# Side-chain replacements in a minibinder against a DED domain-containing protein

The binder covered a largely helical surface of a DED domain-containing protein from Bacilli, where a hydrophobic patch was bordered by charged and polar side chains. All structures were computed, and every judgment about binding rests on calculated interface scores rather than on experiment.

Target sequence: MANLKRNMIELVTDVKEGELVTKKYLTPPFIPLTVVYTAIDLISEIEKENKASEKDLIDKLIDFVAKDLYKEQFSKDELINGLHAPDAIGVLQAQIMFIAQGQQSDETKKFLEKKN

Starting binder, 79 residues: GLSEEERRRFEELLEEAEEYRRNAETLEELIRRFRRPYEKPGASLLQRNMYFNLQKDYAENKRDYGIVEAEIEELERKA

The patch included target Ile43, Ile46, Leu57, Ile58, Ile89 and Met97. The binder met it chiefly with Leu30 and Phe34 from helix 1 and Leu46, Met50 and Leu54 from helix 2. Each mutant carried replacements in the binder and was compared with the parent sequence, meaning the best design up to that point.

## 1. p.Asp57Ala and p.Glu69Met

The helix 2 replacements p.Asp57Ala and p.Glu69Met were predicted to be neutral and were not kept. Asp57 had rested against target Gln103, which alanine only grazed, while position 69 made no lasting contact in either form. The aspartate therefore appeared dispensable.

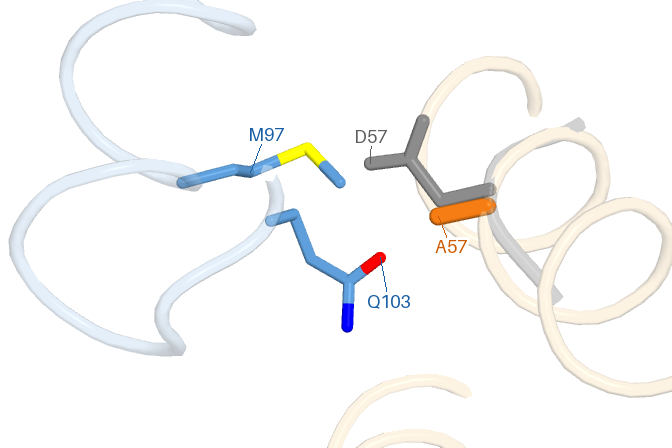
Binder p.Asp57Ala is shown with the old side chain gray, the new one orange, and target Met97 and Gln103 blue. Dashes in these pictures mark polar contacts in a single prediction; the text counts only contacts that most of the models share.

## 2. p.Ser44Tyr and p.Asp64Glu

With p.Ser44Tyr in the loop and p.Asp64Glu in helix 2, the mutant was inferior by the score. Tyrosine exchanged serine's hydrogen bond to target Glu49 for packing along Glu49, Asn50 and Lys51 and a bond to the Lys51 backbone. Glu64 preserved the salt bridge to target Lys109. Binder Leu45 and Leu46 lost some packing, suggesting that the ring disturbed its neighbors.

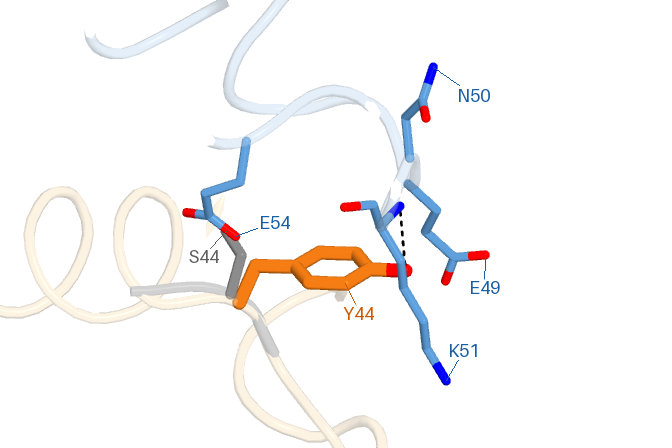
Binder p.Ser44Tyr is shown beside target Glu49, Asn50, Lys51 and Glu54.

## 3. p.Phe34Leu and p.Asp57Asn

The mutant carrying p.Phe34Leu and p.Asp57Asn was predicted to bind far worse and could not be placed reliably on the target. Phe34 had spanned target Ile43, Ile46 and Glu47. Since position 57 had tolerated alanine, loss of this broad aromatic face was the likelier cause.

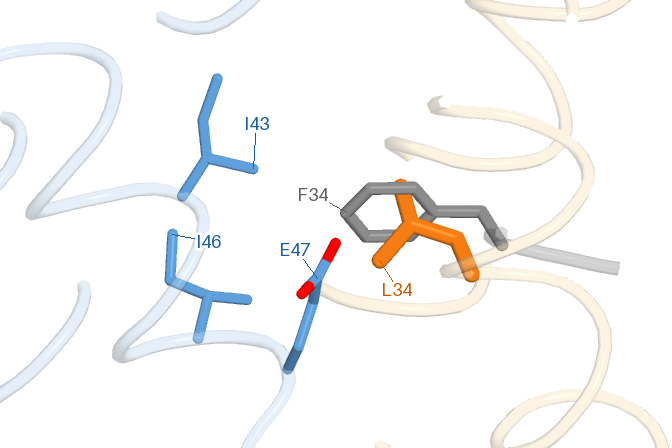
Binder p.Phe34Leu is shown with target Ile43, Ile46 and Glu47.

## 4. p.Arg33Lys and p.Leu54Arg

Together, p.Arg33Lys and p.Leu54Arg were predicted to be deleterious. In helix 1, lysine still touched target Glu47 but lacked arginine's salt bridge to it and hydrogen bond to target Ser44. Arg54 stayed against target Met97, where a charged group was plausibly less suitable than leucine.

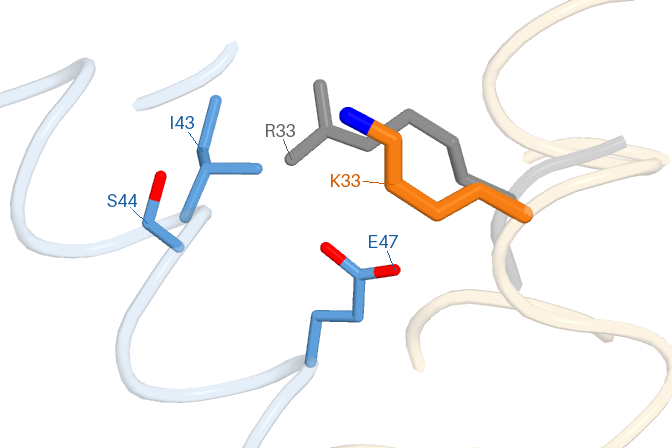
Binder p.Arg33Lys is shown near target Ile43, Ser44 and Glu47.

## 5. p.Leu30Ile and p.Asn53Ser

Combining p.Leu30Ile with p.Asn53Ser gave a mutant that was inferior by the score. Isoleucine, which branches nearer the backbone, only brushed target Met97, where leucine had packed. In helix 2, the shorter serine lost asparagine's hydrogen bond to the backbone of target Gly90. Either loss could have been responsible.

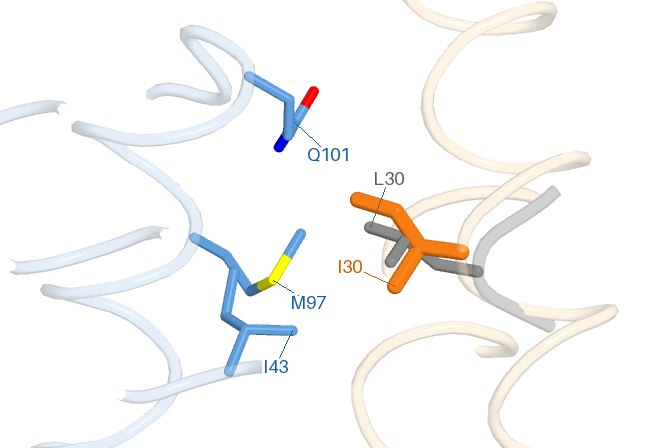
Binder p.Leu30Ile is shown with target Ile43, Met97 and Gln101.

## 6. p.Arg33Ala and p.Leu45Gln

The pair p.Arg33Ala and p.Leu45Gln was predicted to be strongly deleterious. Alanine removed the polar links to target Ser44 and Glu47 and most of the packing on the latter. In helix 2, Gln45 retained leucine's contacts with target Glu54 and Ile89, so the visible losses pointed toward position 33.

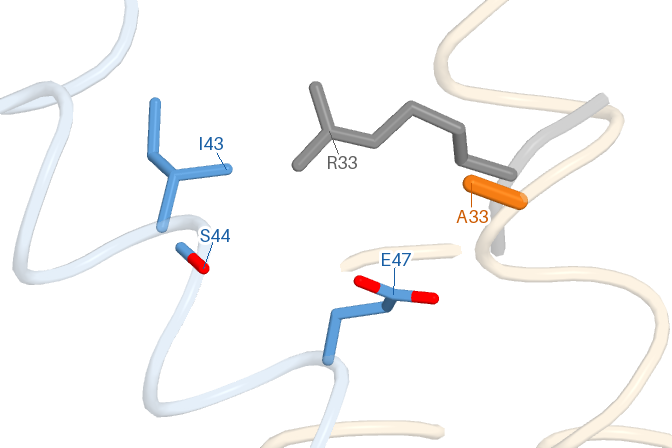
Binder p.Arg33Ala is shown beside target Ile43, Ser44 and Glu47.

## 7. p.Asn23Asp and p.Phe34His

With p.Asn23Asp and p.Phe34His in helix 1, the design was predicted to bind much worse, and its placement was uncertain. Asn23 had scarcely reached target Gln101 and Gln103. Histidine, smaller and more polar than phenylalanine, probably suited target Ile43 and Ile46 poorly, although the new charge at position 23 may have contributed.

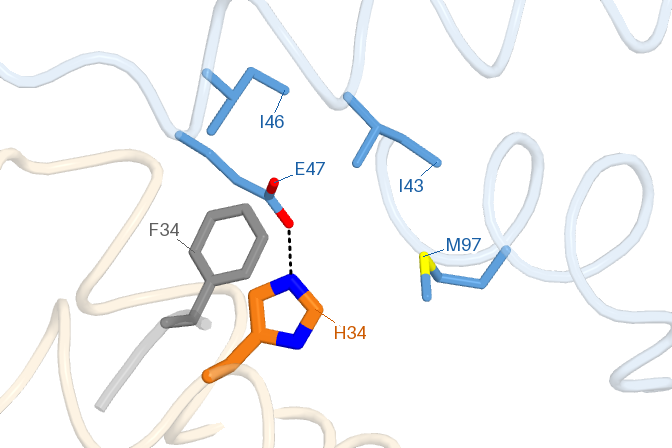
Binder p.Phe34His is shown with target Ile43, Ile46, Glu47 and Met97.

## 8. p.Leu46His and p.Asn61Tyr

The helix 2 mutant bearing p.Leu46His and p.Asn61Tyr was far inferior by the score and yielded no dependable complex. Leu46 had nestled against target Leu57, Ile58 and Ile89, whereas Asn61 merely skirted target Gln103. A polar ring in that hydrophobic cluster seemed the main liability.

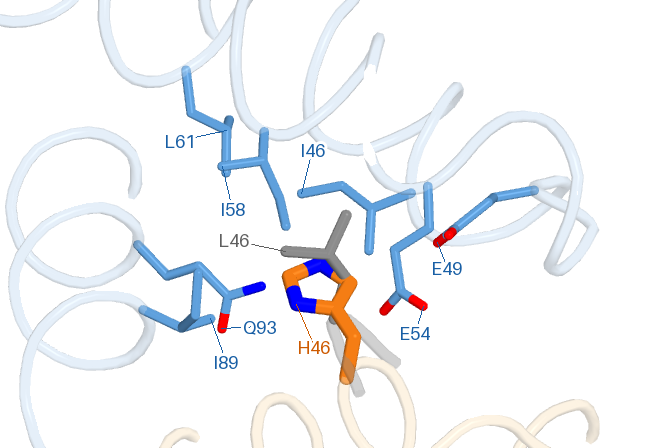
Binder p.Leu46His is overlaid on the parent's pose, among target residues including Ile58, Leu61 and Ile89.

## 9. p.Leu45Met and p.Glu60Gly

Introducing p.Leu45Met and p.Glu60Gly left the design about equivalent by the score. Methionine kept leucine's contacts and added packing against target Glu54. Glycine removed a negative charge near target Asp106, but its flexibility may have offset that relief by destabilizing helix 2. Neither replacement was kept.

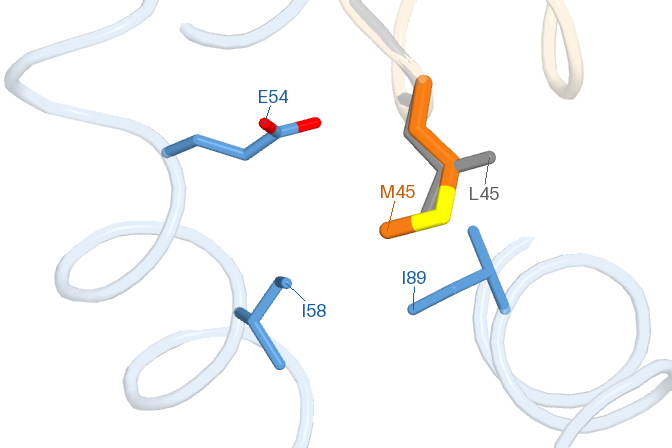
Binder p.Leu45Met is shown near target Glu54, Ile58 and Ile89.

## 10. p.Leu27Phe and p.Leu30Gly

In helix 1, p.Leu27Phe and p.Leu30Gly were jointly predicted to be deleterious. Phe27 settled against target Gln103, which leucine had hardly reached, but Gly30 gave up the contact with target Met97. Salt bridges to target Asp106 and Lys109 also disappeared, and the gains apparently failed to compensate.

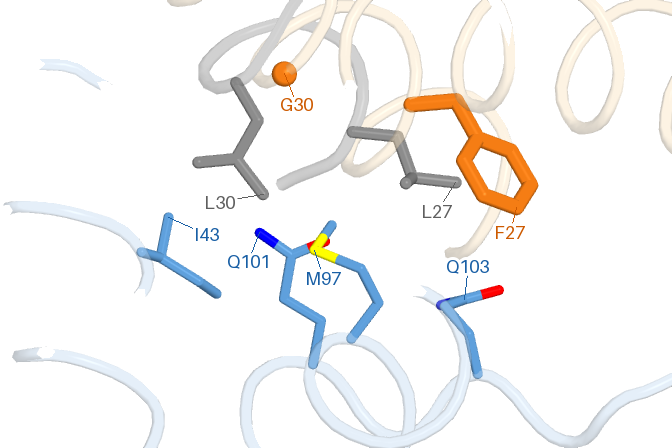
Binder p.Leu27Phe and p.Leu30Gly are shown with target Ile43, Met97, Gln101 and Gln103.

## 11. p.Glu19Lys and p.Glu60Ser

The combination of p.Glu19Lys and p.Glu60Ser was predicted to be neutral, so the starting design remained the parent sequence. Charge reversal in helix 1 broke the salt bridge to target Lys5, while Ser60 replaced repulsion from target Asp106 with a hydrogen bond. These effects may have canceled, or both may have been small.

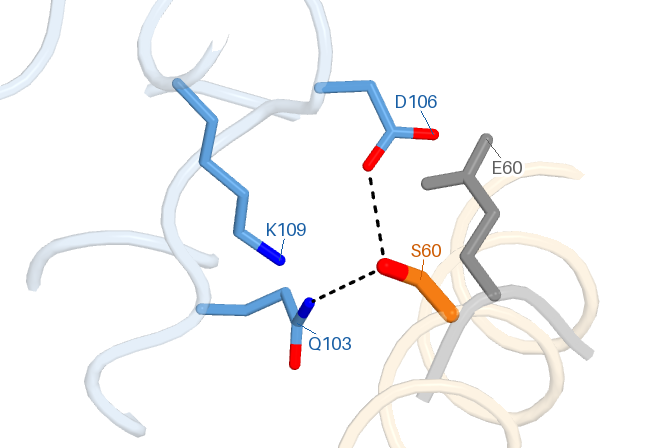
Binder p.Glu60Ser is shown beside target Gln103, Asp106 and Lys109.

## 12. p.Thr26Phe and p.Asn53Gln

The mutant carrying p.Thr26Phe and p.Asn53Gln was predicted to bind better and became the parent sequence. In helix 1, phenylalanine extended threonine's contact with target Gln101 to Ala100. Gln53 traded the bond to target Gly90 for packing on Ala94 and Met97. Binder Asn23 also engaged target Gln101, and binder Leu30 reached target Ile43. The larger side chains probably filled the interface more completely, though their contributions were not separated.

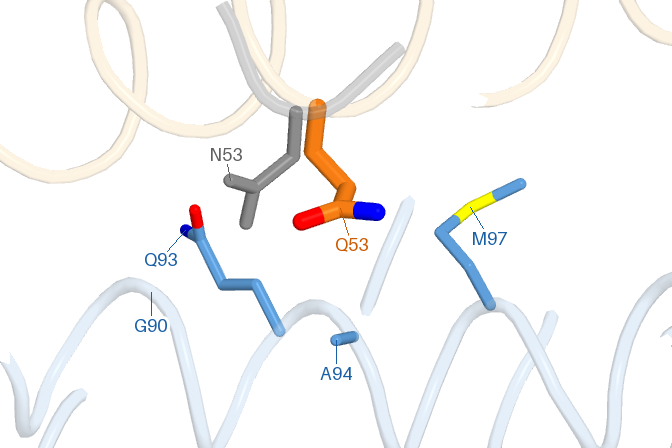
Binder p.Asn53Gln is shown with target Gly90, Gln93, Ala94 and Met97.

## 13. p.Phe26Leu and p.Leu27Lys

With p.Phe26Leu and p.Leu27Lys, the mutant was inferior to the new parent sequence by the score. Leu26 lost most of the ring's contact with target Ala100 and Gln101. Lys27 now leaned on that glutamine, but binder Asn23 disengaged from it. The result was consistent with a role for aromatic bulk at position 26.

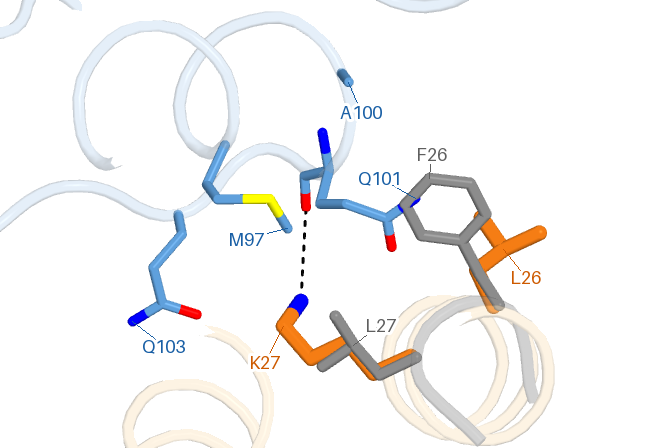
Binder p.Phe26Leu and p.Leu27Lys are shown near target Met97, Ala100, Gln101 and Gln103.

## 14. p.Leu30Trp and p.Asn49Leu

The pair p.Leu30Trp and p.Asn49Leu was predicted to be neutral and was not retained. Tryptophan kept contact with target Ile43 and added Ser44, while Leu49 in helix 2 lay against target Ile89 as asparagine had. Binder Arg33 lost its hydrogen bond and salt bridge, implying that these were either compensated for or less important than its packing.

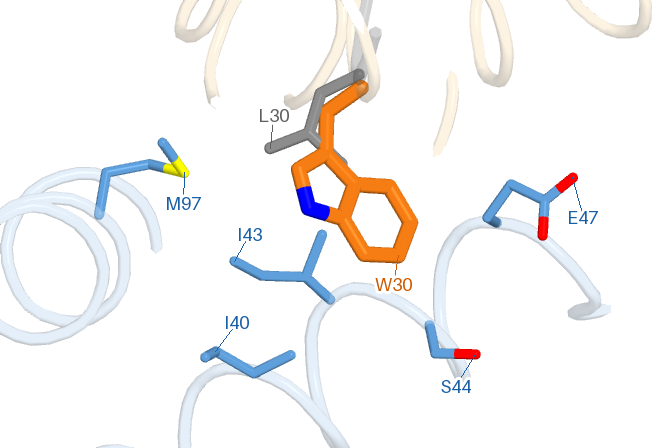
Binder p.Leu30Trp is shown with target Ile40, Ile43, Ser44, Glu47 and Met97.

## 15. p.Leu46Phe and p.Met50Tyr

After p.Leu46Phe and p.Met50Tyr, the design was predicted to bind far worse, with no trustworthy binding arrangement. Leu46 had occupied the cluster around target Ile58, and Met50 had lain across target Ile46, Gln93 and Met97. Two rigid rings may have exceeded the available space.

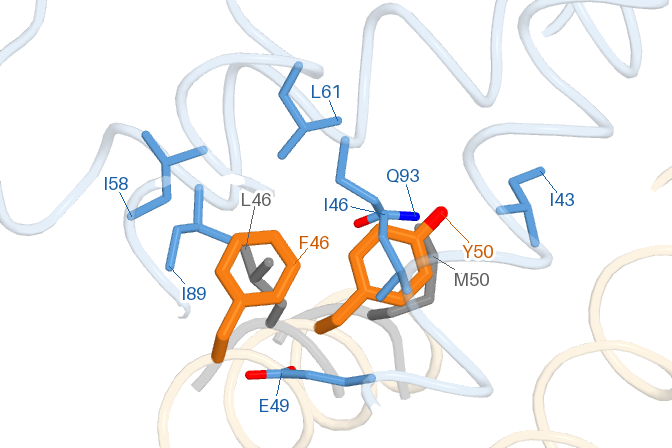
Binder p.Leu46Phe and p.Met50Tyr are shown among target residues including Ile46, Ile58, Ile89 and Gln93.

## 16. p.Pro37Ile and p.Glu60Gln

Together, p.Pro37Ile and p.Glu60Gln were predicted to be beneficial, and both entered the parent sequence. Isoleucine packed against target Glu47, which proline had only grazed, and may also have regularized helix 1. Uncharged Gln60 hydrogen-bonded to target Asp106 instead of repelling it. Serine had made such a bond in mutant 11 without net gain, so the bond alone might not explain the result.

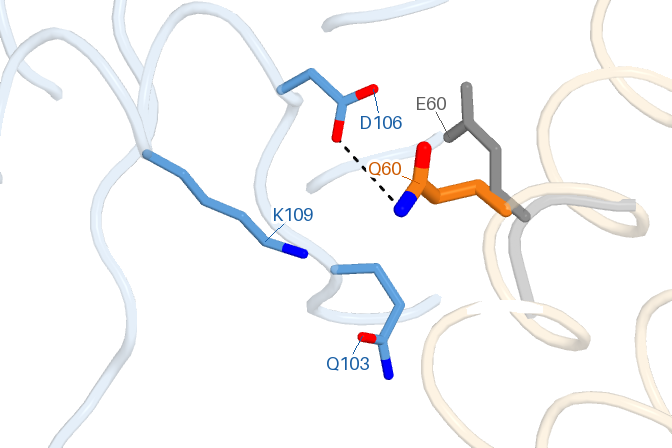
Binder p.Glu60Gln is shown beside target Gln103, Asp106 and Lys109.

## 17. p.Met50Phe and p.Asp57Gly

The mutant bearing p.Met50Phe and p.Asp57Gly was inferior by the score. Phenylalanine retained methionine's contacts and added target Ile43, so its contacts did not explain the decline. Gly57 lost the packing that aspartate now made on target Gln101 and may have loosened helix 2.

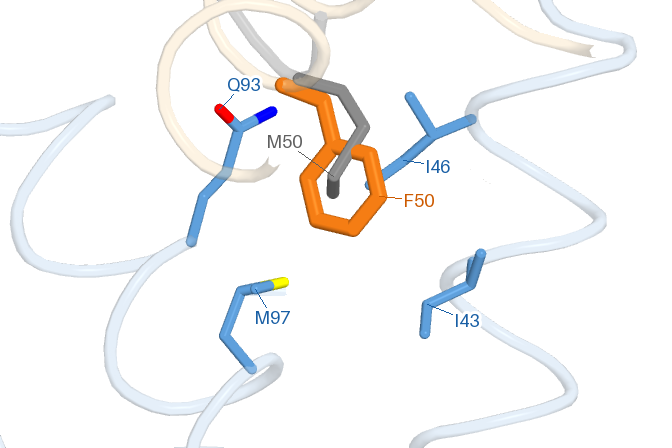
Binder p.Met50Phe is shown with target Ile43, Ile46, Gln93 and Met97.

## The resulting design and the target's preferences

Mutant 16, carrying p.Thr26Phe, p.Pro37Ile, p.Asn53Gln and p.Glu60Gln, was the best overall. It was predicted to bind far better than the starting design, and its interface was modelled with confidence.

Final sequence: GLSEEERRRFEELLEEAEEYRRNAEFLEELIRRFRRIYEKPGASLLQRNMYFQLQKDYAQNKRDYGIVEAEIEELERKA

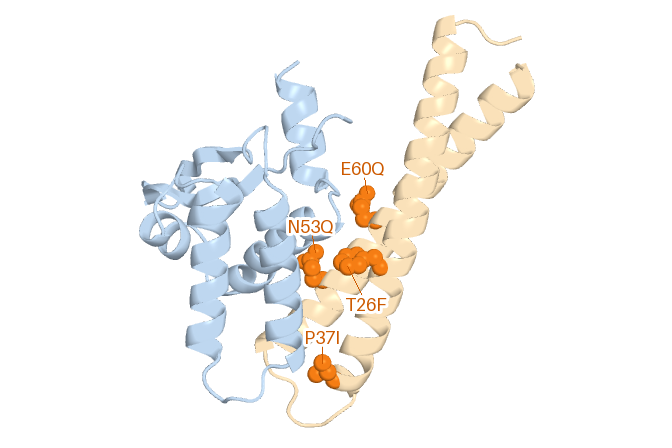
The final complex is shown with the target pale blue, the binder pale orange, and side chains that differ from the start as orange spheres.

Because replacements came in pairs, preferences at single positions remained inferences. The predictions favored a closely fitted hydrophobic center: phenylalanine at binder position 34 against target Ile43 and Ile46, leucine at 46 against target Leu57, Ile58 and Ile89, and flexible methionine at 50. Around it, they favored leucine at 54, leucine or tryptophan at 30, and arginine at 33 along target Glu47. Gains accompanied an aromatic ring at 26, isoleucine at 37, and glutamines at 53 and 60, the latter facing acidic target Asp106. The predictions disfavored smaller or polar substitutes for Phe34, rings at 44, 46 or 50, shortening of Arg33, positive charge at 54, and isoleucine or glycine at 30.